The target is a HIT-like protein from Tuber: MLHPLEAFKDEEFLERVRTDAEELKGLVARELRRKICGGGAAASGEGVNWGAEVRVGVHAGPSMNHLHVHVISREGFSDRVKKRVHYNSFNTAFFVPLDELPLRTDDPRWEHHERARLLKMDYTCWRCGRGFKNSFAGIKQHVAEEFVEWKKALVEAGGGGDGRATSSFDASSSSG

The starting binder is a 64-residue minibinder: MLEEVEKELKEAIKNGDDIPVGGEPKLLREIEEEDYVIYIFIALPEKENIGIYIILVIKPKEKQ

The two are predicted to dock like this:
Amino acid sequence: MLHPLEAFKDEEFLERVRTDAEELKGLVARELRRKICGGGAAASGEGVNWGAEVRVGVHAGPSMNHLHVHVISREGFSDRVKKRVHYNSFNTAFFVPLDELPLRTDDPRWEHHERARLLKMDYTCWRCGRGFKNSFAGIKQHVAEEFVEWKKALVEAGGGGDGRATSSFDASSSSG
Amino acid sequence: MLEEVEKELKEAIKNGDDIPVGGEPKLLREIEEEDYVIYIFIALPEKENIGIYIILVIKPKEKQ
Repeated sequence: MLHPLEAFKDEEFLERVRTDAEELKGLVARELRRKICGGGAAASGEGVNWGAEVRVGVHAGPSMNHLHVHVISREGFSDRVKKRVHYNSFNTAFFVPLDELPLRTDDPRWEHHERARLLKMDYTCWRCGRGFKNSFAGIKQHVAEEFVEWKKALVEAGGGGDGRATSSFDASSSSG
Repeated sequence: MLEEVEKELKEAIKNGDDIPVGGEPKLLREIEEEDYVIYIFIALPEKENIGIYIILVIKPKEKQ
């Protein structure tokens, strides 16, 4: 079993895996658009960069032996997340985006103590950055609220631009 | 071997390690390369979650 940071020093291998990961990112993005904006109509959600709401990456120090790459929506929390290392493995720099690989040779995440530090960090919300120190109950409640706001923001960004001719372009010259 | 990968993946999901969301993983695709196999699993959302969780697992082929 190769450590992901070591395995992805091989740029040919990395590019091969990136090709599949990009296809799967597209699949997740299309499903996310469908679920948030109701699907069906091609115009629904058209203005949103749905790919930006999909994370593709590896853990800096995974616990699973087989090399693996995550392709997940940004919502970032579930009932399966029960302790600090679960949350922090996805919501700190312990999660390494595939686009950051190959990792620079001087990156601190090569060091075991930096990876351990990341897993032990105080809780911070992935969306708004608010800190919750050591309160798992606090971060859990907060990210559940942020999940609602995240969906709402995407619906608003995707629903408002369906091509209704409101004369918004002639209003845009109103010196404002 | 697929069975080995499936067993490890189910354990990771059970413990919440490396797989923070989703239901029971299902094999979506198996891609055979010269030196390794790529297994692609999909886990559909549970309860209040809406996102799809996909994991690519890469297993080296054994040498002869």

The binder's third strand pairs with the target's backbone at L67, V69 and V71. On one side lies a target helix bearing L24, V28 and K35; on the other are M64, H66 and I72. All structures and outcomes here are computational predictions, plausible but not measured or verified by experiment. Each variant is compared with the reference, the best design so far. Swaps name binder residues, and their contact partners belong to the target.

## Variant 1

We begin with two loop swaps, G16Q and I50W. G16 grazes the target's R80 and H86, while I50 rests against K35, I36, F147 and K151. The ranking holds level, so the start remains the reference. Q16 makes firmer contact and W50 keeps the same partners; extra bulk apparently buys little.

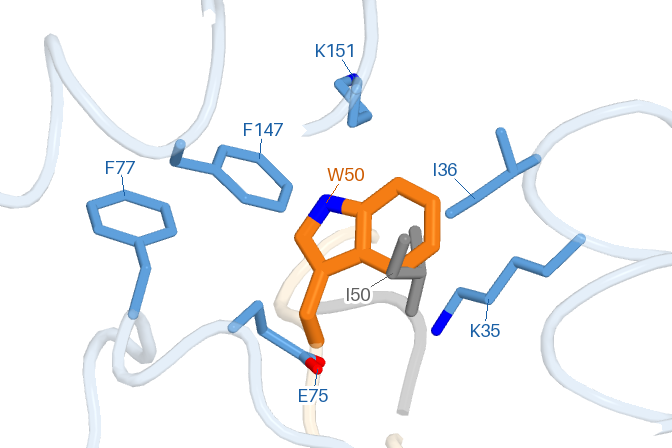
I50W near the target's K35, F147 and K151, with old side chains gray, new ones orange and target residues blue. Dashes in these pictures mark polar contacts in a single prediction; the text goes by what most predictions agree on, which may be fewer bonds.

## Variant 2

Next come E46Y and Y53F. E46 forms a salt bridge with the target's R80, and Y53 hydrogen-bonds to H70 and touches I72. Predicted affinity hardly moves, and neither swap is kept. Y46 meets D79 and F53 retains only I72, suggesting that both lost polar contacts are dispensable.

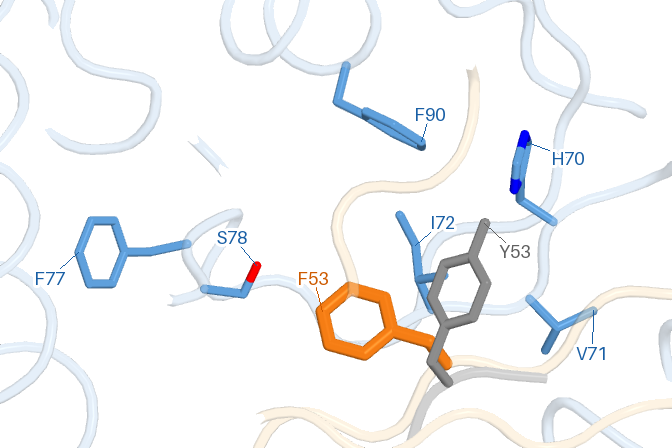
Y53F beside the target's H70 and I72.

## Variant 3

This variant combines E4Q, G51K, L56D and V57I. E4 brushes the target's H66, G51's backbone bonds to E75, L56 touches D20, L24 and V69, and V57 meets M64 and H66. It ranks worse and is dropped. D56 keeps the strand pairing but puts negative charge beside D20 and hydrophobic L24, a likely cost.

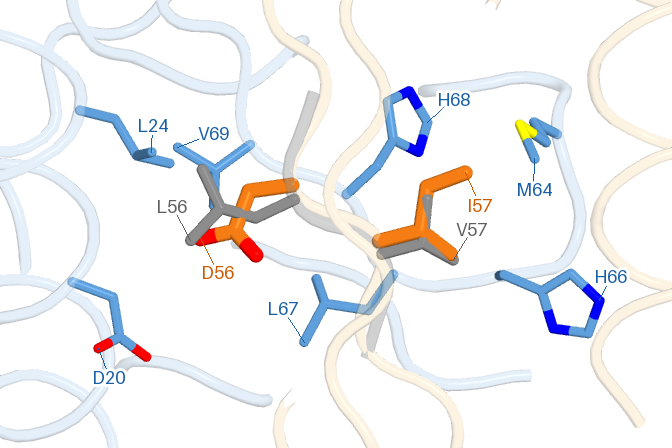
L56D and V57I with the target's D20, L24, H66 and V69.

## Variant 4

E4M and V5A alter the helix, where V5 leans on the target's H66 and E4 just reaches it. Predicted affinity falls, and we keep the reference. Both new residues only skim H66, and Y53 loses the target's H70. The shorter alanine may cover the histidine less well.

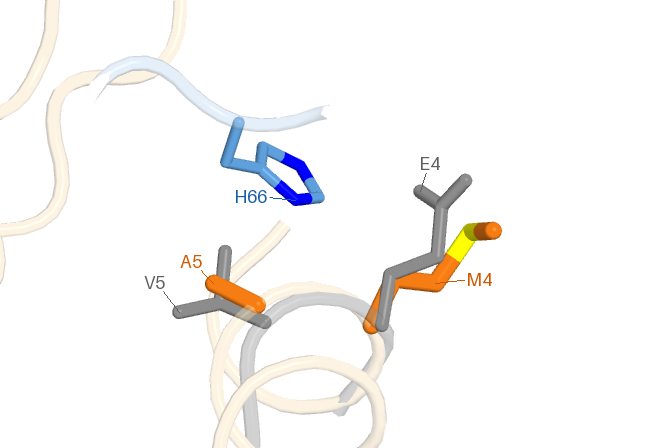
V5A and E4M near the target's H66.

## Variant 5

Now take R29E and I50D. R29 pairs with the target's E23, and I50 sits among K35, I36, F147 and K151. Predicted affinity rises, giving a new reference. E29 has no lasting partner, and D50's backbone bonds to K35. The binder's E48 now reaches F147 and forms a salt bridge with K151, so a rearranged acidic loop may suit these lysines.

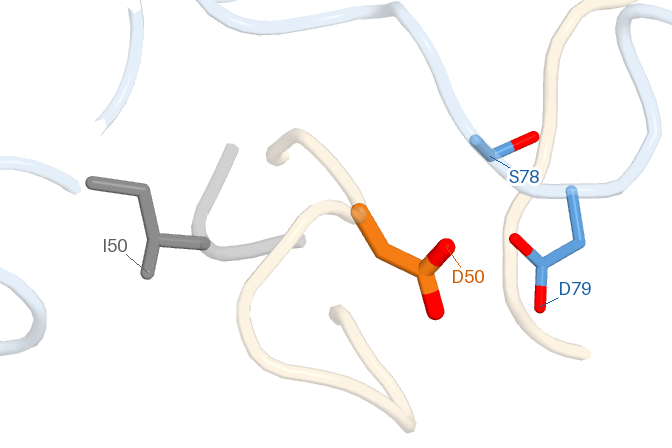
I50D near the target's S78 and D79.

## Variant 6

We return to the helix with E8M and L9W. E8 hydrogen-bonds to the target's N65 and H66, while L9 grazes M64. The pair ranks worse and is discarded. M8 touches M64 and H66 but cannot make those bonds, and W9 finds no partner, so either could contribute.

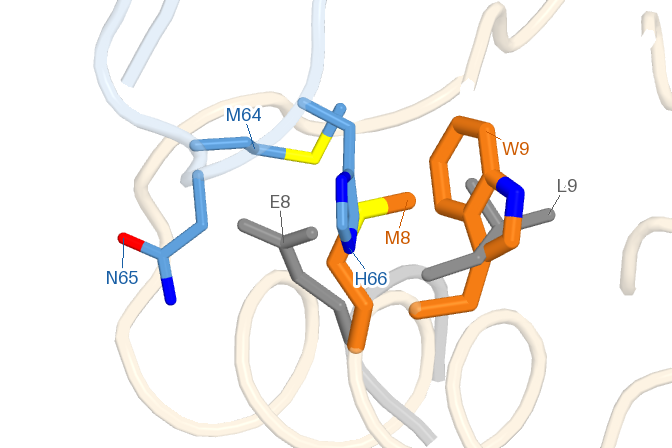
E8M and L9W by the target's M64, N65 and H66.

## Variant 7

Here the swaps are G51P and K59Y. G51 lightly touches the target's K35, S73, E75 and G76, and K59 hydrogen-bonds to H66. This variant ranks better and becomes the reference. P51 settles against I72, and Y59 lies against H66. Proline may stiffen the loop while adding hydrophobic contact, though its effect isn't isolated.

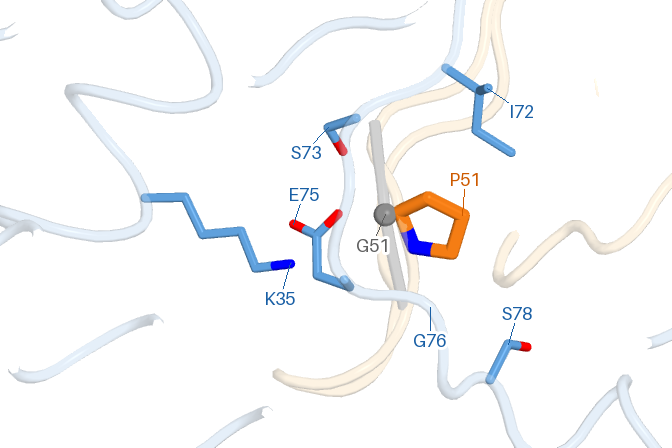
G51P near the target's I72 and S73.

## Variant 8

Consider G16K and Y36F. G16's backbone bonds to the target's H86; Y36 touches F13 and bonds to R16. Predicted affinity is essentially unchanged, as is the reference. K16 loses its bond and F36 keeps only F13, so the tyrosine hydroxyl seems optional.

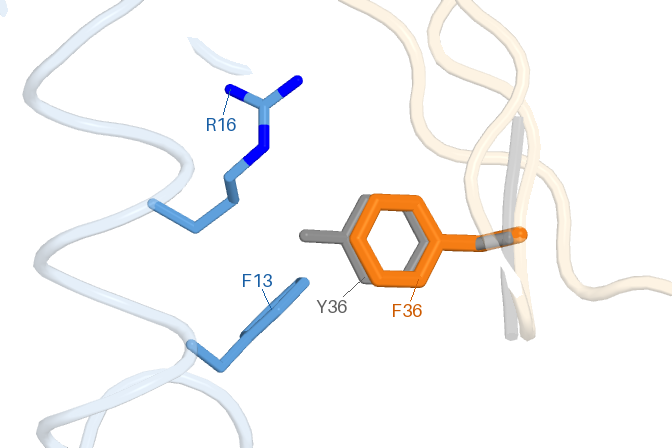
Y36F with the target's F13 and R16.

## Variant 9

E4G, D17V, I52K and P60M arrive together. E4 contacts the target's H66, D17 and P60 have only glancing contacts, and I52 nestles among V28, E31, L32 and K35. Predicted affinity falls, so we move on without them. K52 gains a salt bridge to E75 but loses V28 and approaches positively charged K35, probably a poor trade.

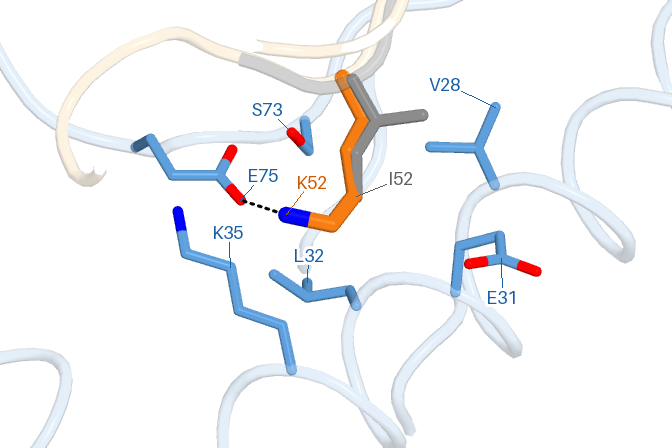
I52K among the target's V28, L32, K35 and E75.

## Variant 10

Next we have V21F, E29R, L44I and N49G. V21 skims the target's S78 and R80, E29 and L44 lack stable partners, and N49 contacts F77 and F147. Predicted affinity rises, and all four enter the reference. F21 reaches I72 and F90, I44 meets E31, G49 largely lets go, and R29 remains unpartnered. The added hydrophobic contact is a plausible explanation, though credit can't be divided.

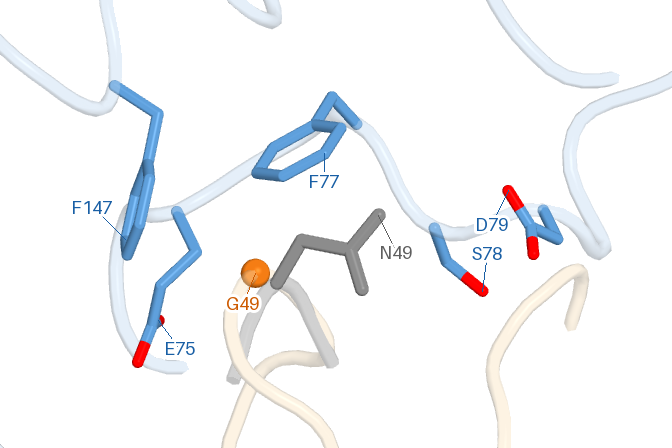
N49G near the target's F77 and F147.

## Variant 11

What about E4R and G16S? E4 rests on the target's H66, and G16 grazes H86. The ranking scarcely shifts, and the reference stands. R4 loses contact while S16 finds M64, suggesting that both positions are tolerant.

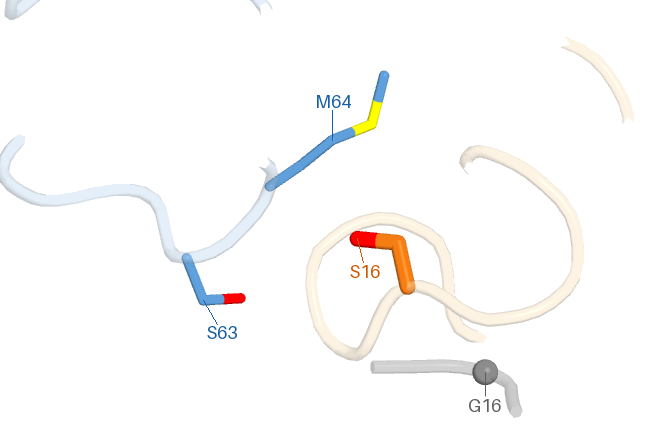
G16S beside the target's S63 and M64.

## Variant 12

F21Y and G49T change two loops. F21 contacts the target's I72 and F90, while G49 brushes the E75–S78 stretch and F147. The result is a tie, so neither is adopted. Y21 adds F77, S78 and V81, and T49 meets F147, but the binder's I42 and I44 lose contacts, perhaps offsetting this.

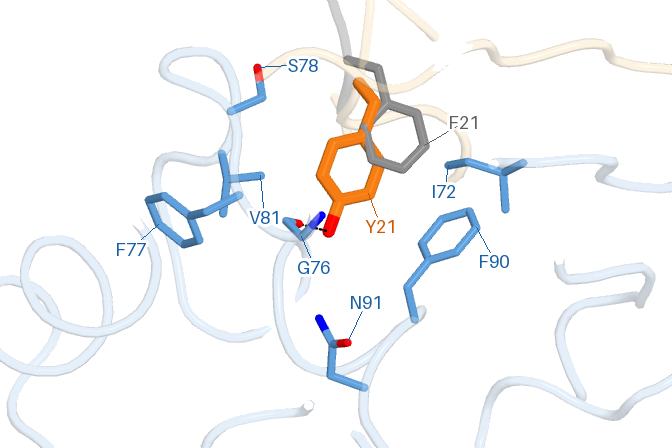
F21Y among the target's I72, V81 and F90.

## Variant 13

Now come I52V and I55N. I52 fills the space by the target's V28, E31, L32 and K35, and I55 lies across H68 and H70. They rank worse and are set aside. V52 no longer reaches L32 or K35, and N55 hardly engages the histidines. Lost hydrophobic packing is the likely reason.

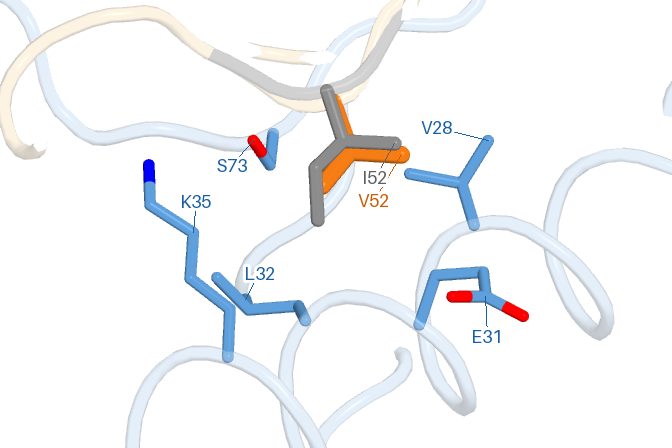
I52V facing the target's V28, E31, L32 and K35.

## Variant 14

This set is A12L, K47E, G49N and I55F. A12 touches the target's M64, K47 bonds to K35 and pairs with D79, G49 skims F147, and I55 covers H68 and H70. Predicted affinity falls; the reference stays. L12 keeps M64 and N49 meets F147, but E47 loses both partners and F55 makes little contact. Charge reversal and poor shape may both matter.

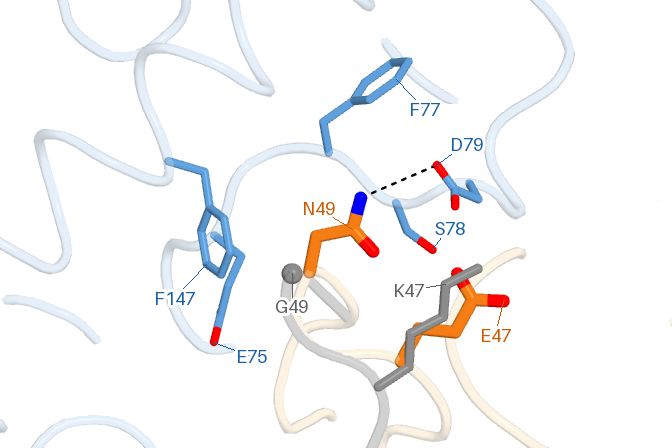
G49N and K47E near the target's D79 and F147.

## Variant 15

Here we see E4Y, I40V, E46L and P51E. E4 contacts the target's H66, I40 meets L24, E46 grazes K35, and P51 rests on I72. The combination ranks worse and isn't retained. Y4 loses contact and V40 keeps L24, while E51 adds hydrogen bonds to G76, S78 and R80. The contacts don't clearly explain the decline, though proline's rigidity may be missed.

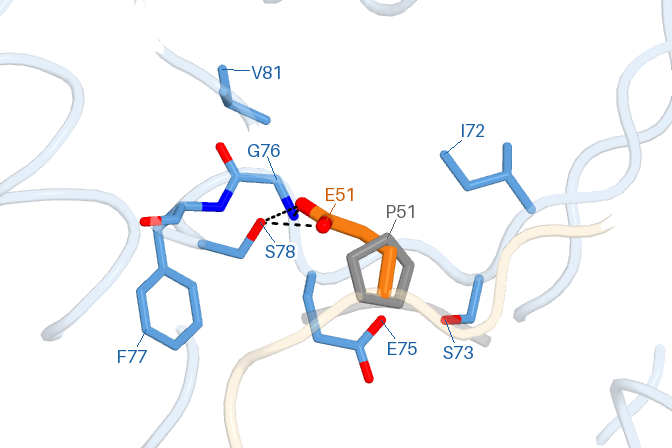
P51E with the target's I72, G76 and S78.

## Variant 16

Take E48I, I55K, V57T and Y59H. E48 touches the target's F147 and pairs with K151, I55 covers H68 and H70, and V57 and Y59 contact H66. Predicted affinity falls sharply, and all are dropped. I48 forfeits the salt bridge, K55 loses H70, T57 shifts to H68, and the new histidine bonds to H66. Losing the charge pair and the strand's hydrophobic face probably compounds the cost.

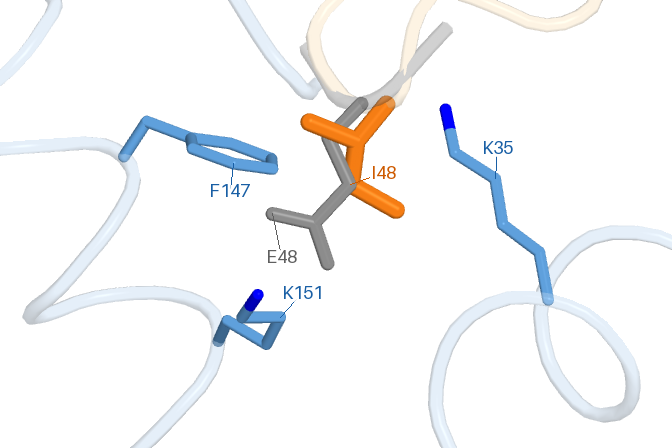
E48I near the target's K35, F147 and K151.

## Variant 17

We turn to I38V and Y59K. I38 just reaches the target's D20, and Y59 lies against H66. Predicted affinity stays level, and we keep the reference. V38 remains peripheral and K59 regains its hydrogen bond to H66, hinting that proline mattered more than tyrosine in variant 7.

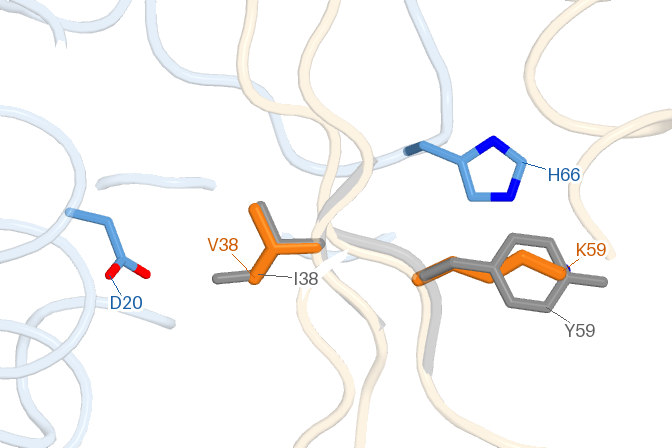
Y59K and I38V with the target's H66 and D20.

## Variant 18

Next are E8D, I40L, E48K and Y53R. E8 bonds to the target's N65 and H66, I40 touches L24, E48 pairs with K151, and Y53 meets I72. This ranks far worse and is discarded. D8, L40 and R53 keep their partners, but K48 loses the salt bridge and only grazes F147. Reversing that charge is the leading suspect.

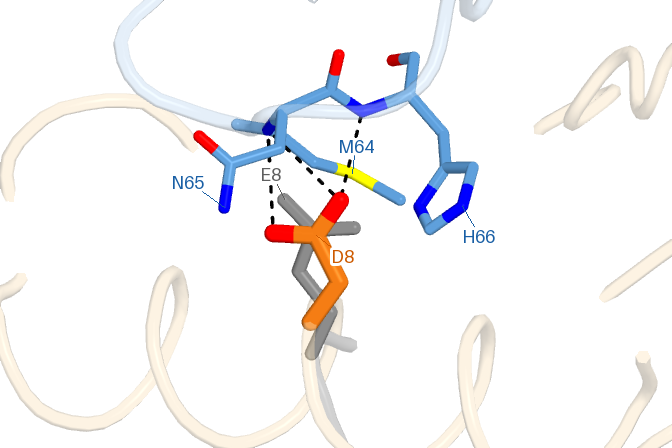
E8D beside the target's M64, N65 and H66.

## Variant 19

Consider E4D, E8Q, E46S and L56V. E4 touches the target's H66, E8 bonds to N65 and H66, E46 skims K35, and L56 contacts L24 and V69. The ranking is much the same, leaving the reference in place. Q8 still bonds to H66, and V56 keeps its backbone pairing despite losing side-chain contacts. These milder changes apparently preserve enough.

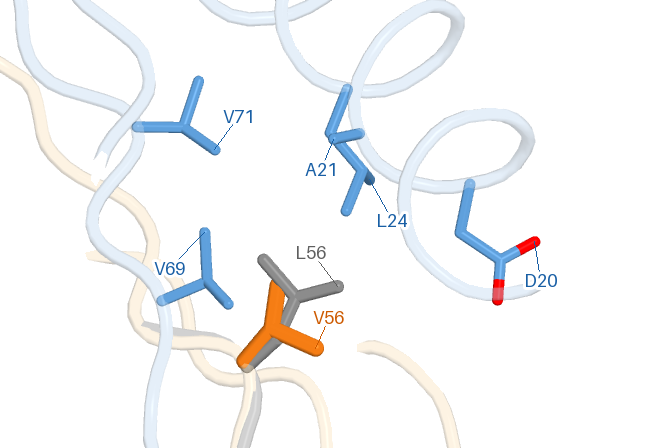
L56V near the target's L24 and V69.

## What the target wants

The best design is variant 10, which ranks far better than the start and has a confidently predicted interface. It carries V21F, L44I, N49G, I50D, G51P and K59Y, with R29 restored: MLEEVEKELKEAIKNGDDIPFGGEPKLLREIEEEDYVIYIFIAIPEKEGDPIYIILVIYPKEKQ

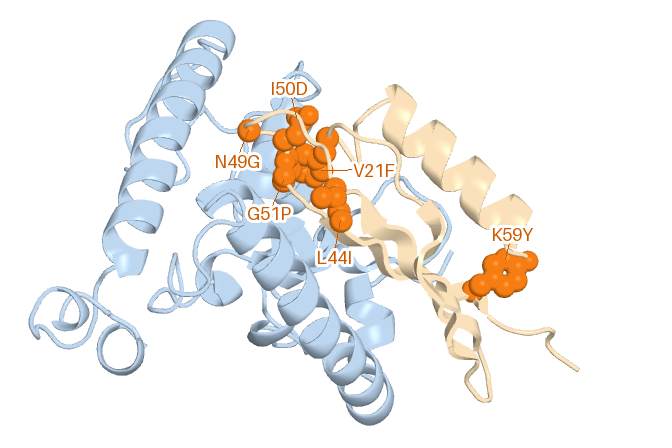
The final complex, with the target pale blue, the binder pale orange and changed side chains as orange spheres.

The predictions favor a hydrophobic strand, with binder positions 52, 54, 56 and 58 paired to the target's S73, V71, V69 and L67. Isoleucine suits 52, against the target's V28 and L32, and 55, across H68 and H70. Every variant replacing either ranks worse, although always alongside other swaps. Position 56 accepts leucine or valine.

Around that strand, the predictions favor an aromatic ring at binder position 21 for the target's I72 and F90, proline at 51, and an acidic loop with D50 and with E48 facing the target's K151. Binder position 8 seems to need a hydrogen-bonding side chain for the target's H66, while 4, 16 and 46 look tolerant.

They argue against negative charge at binder position 56, positive charge at 52, and removing the acid at 48. Extra contacts alone are no guarantee of higher predicted affinity.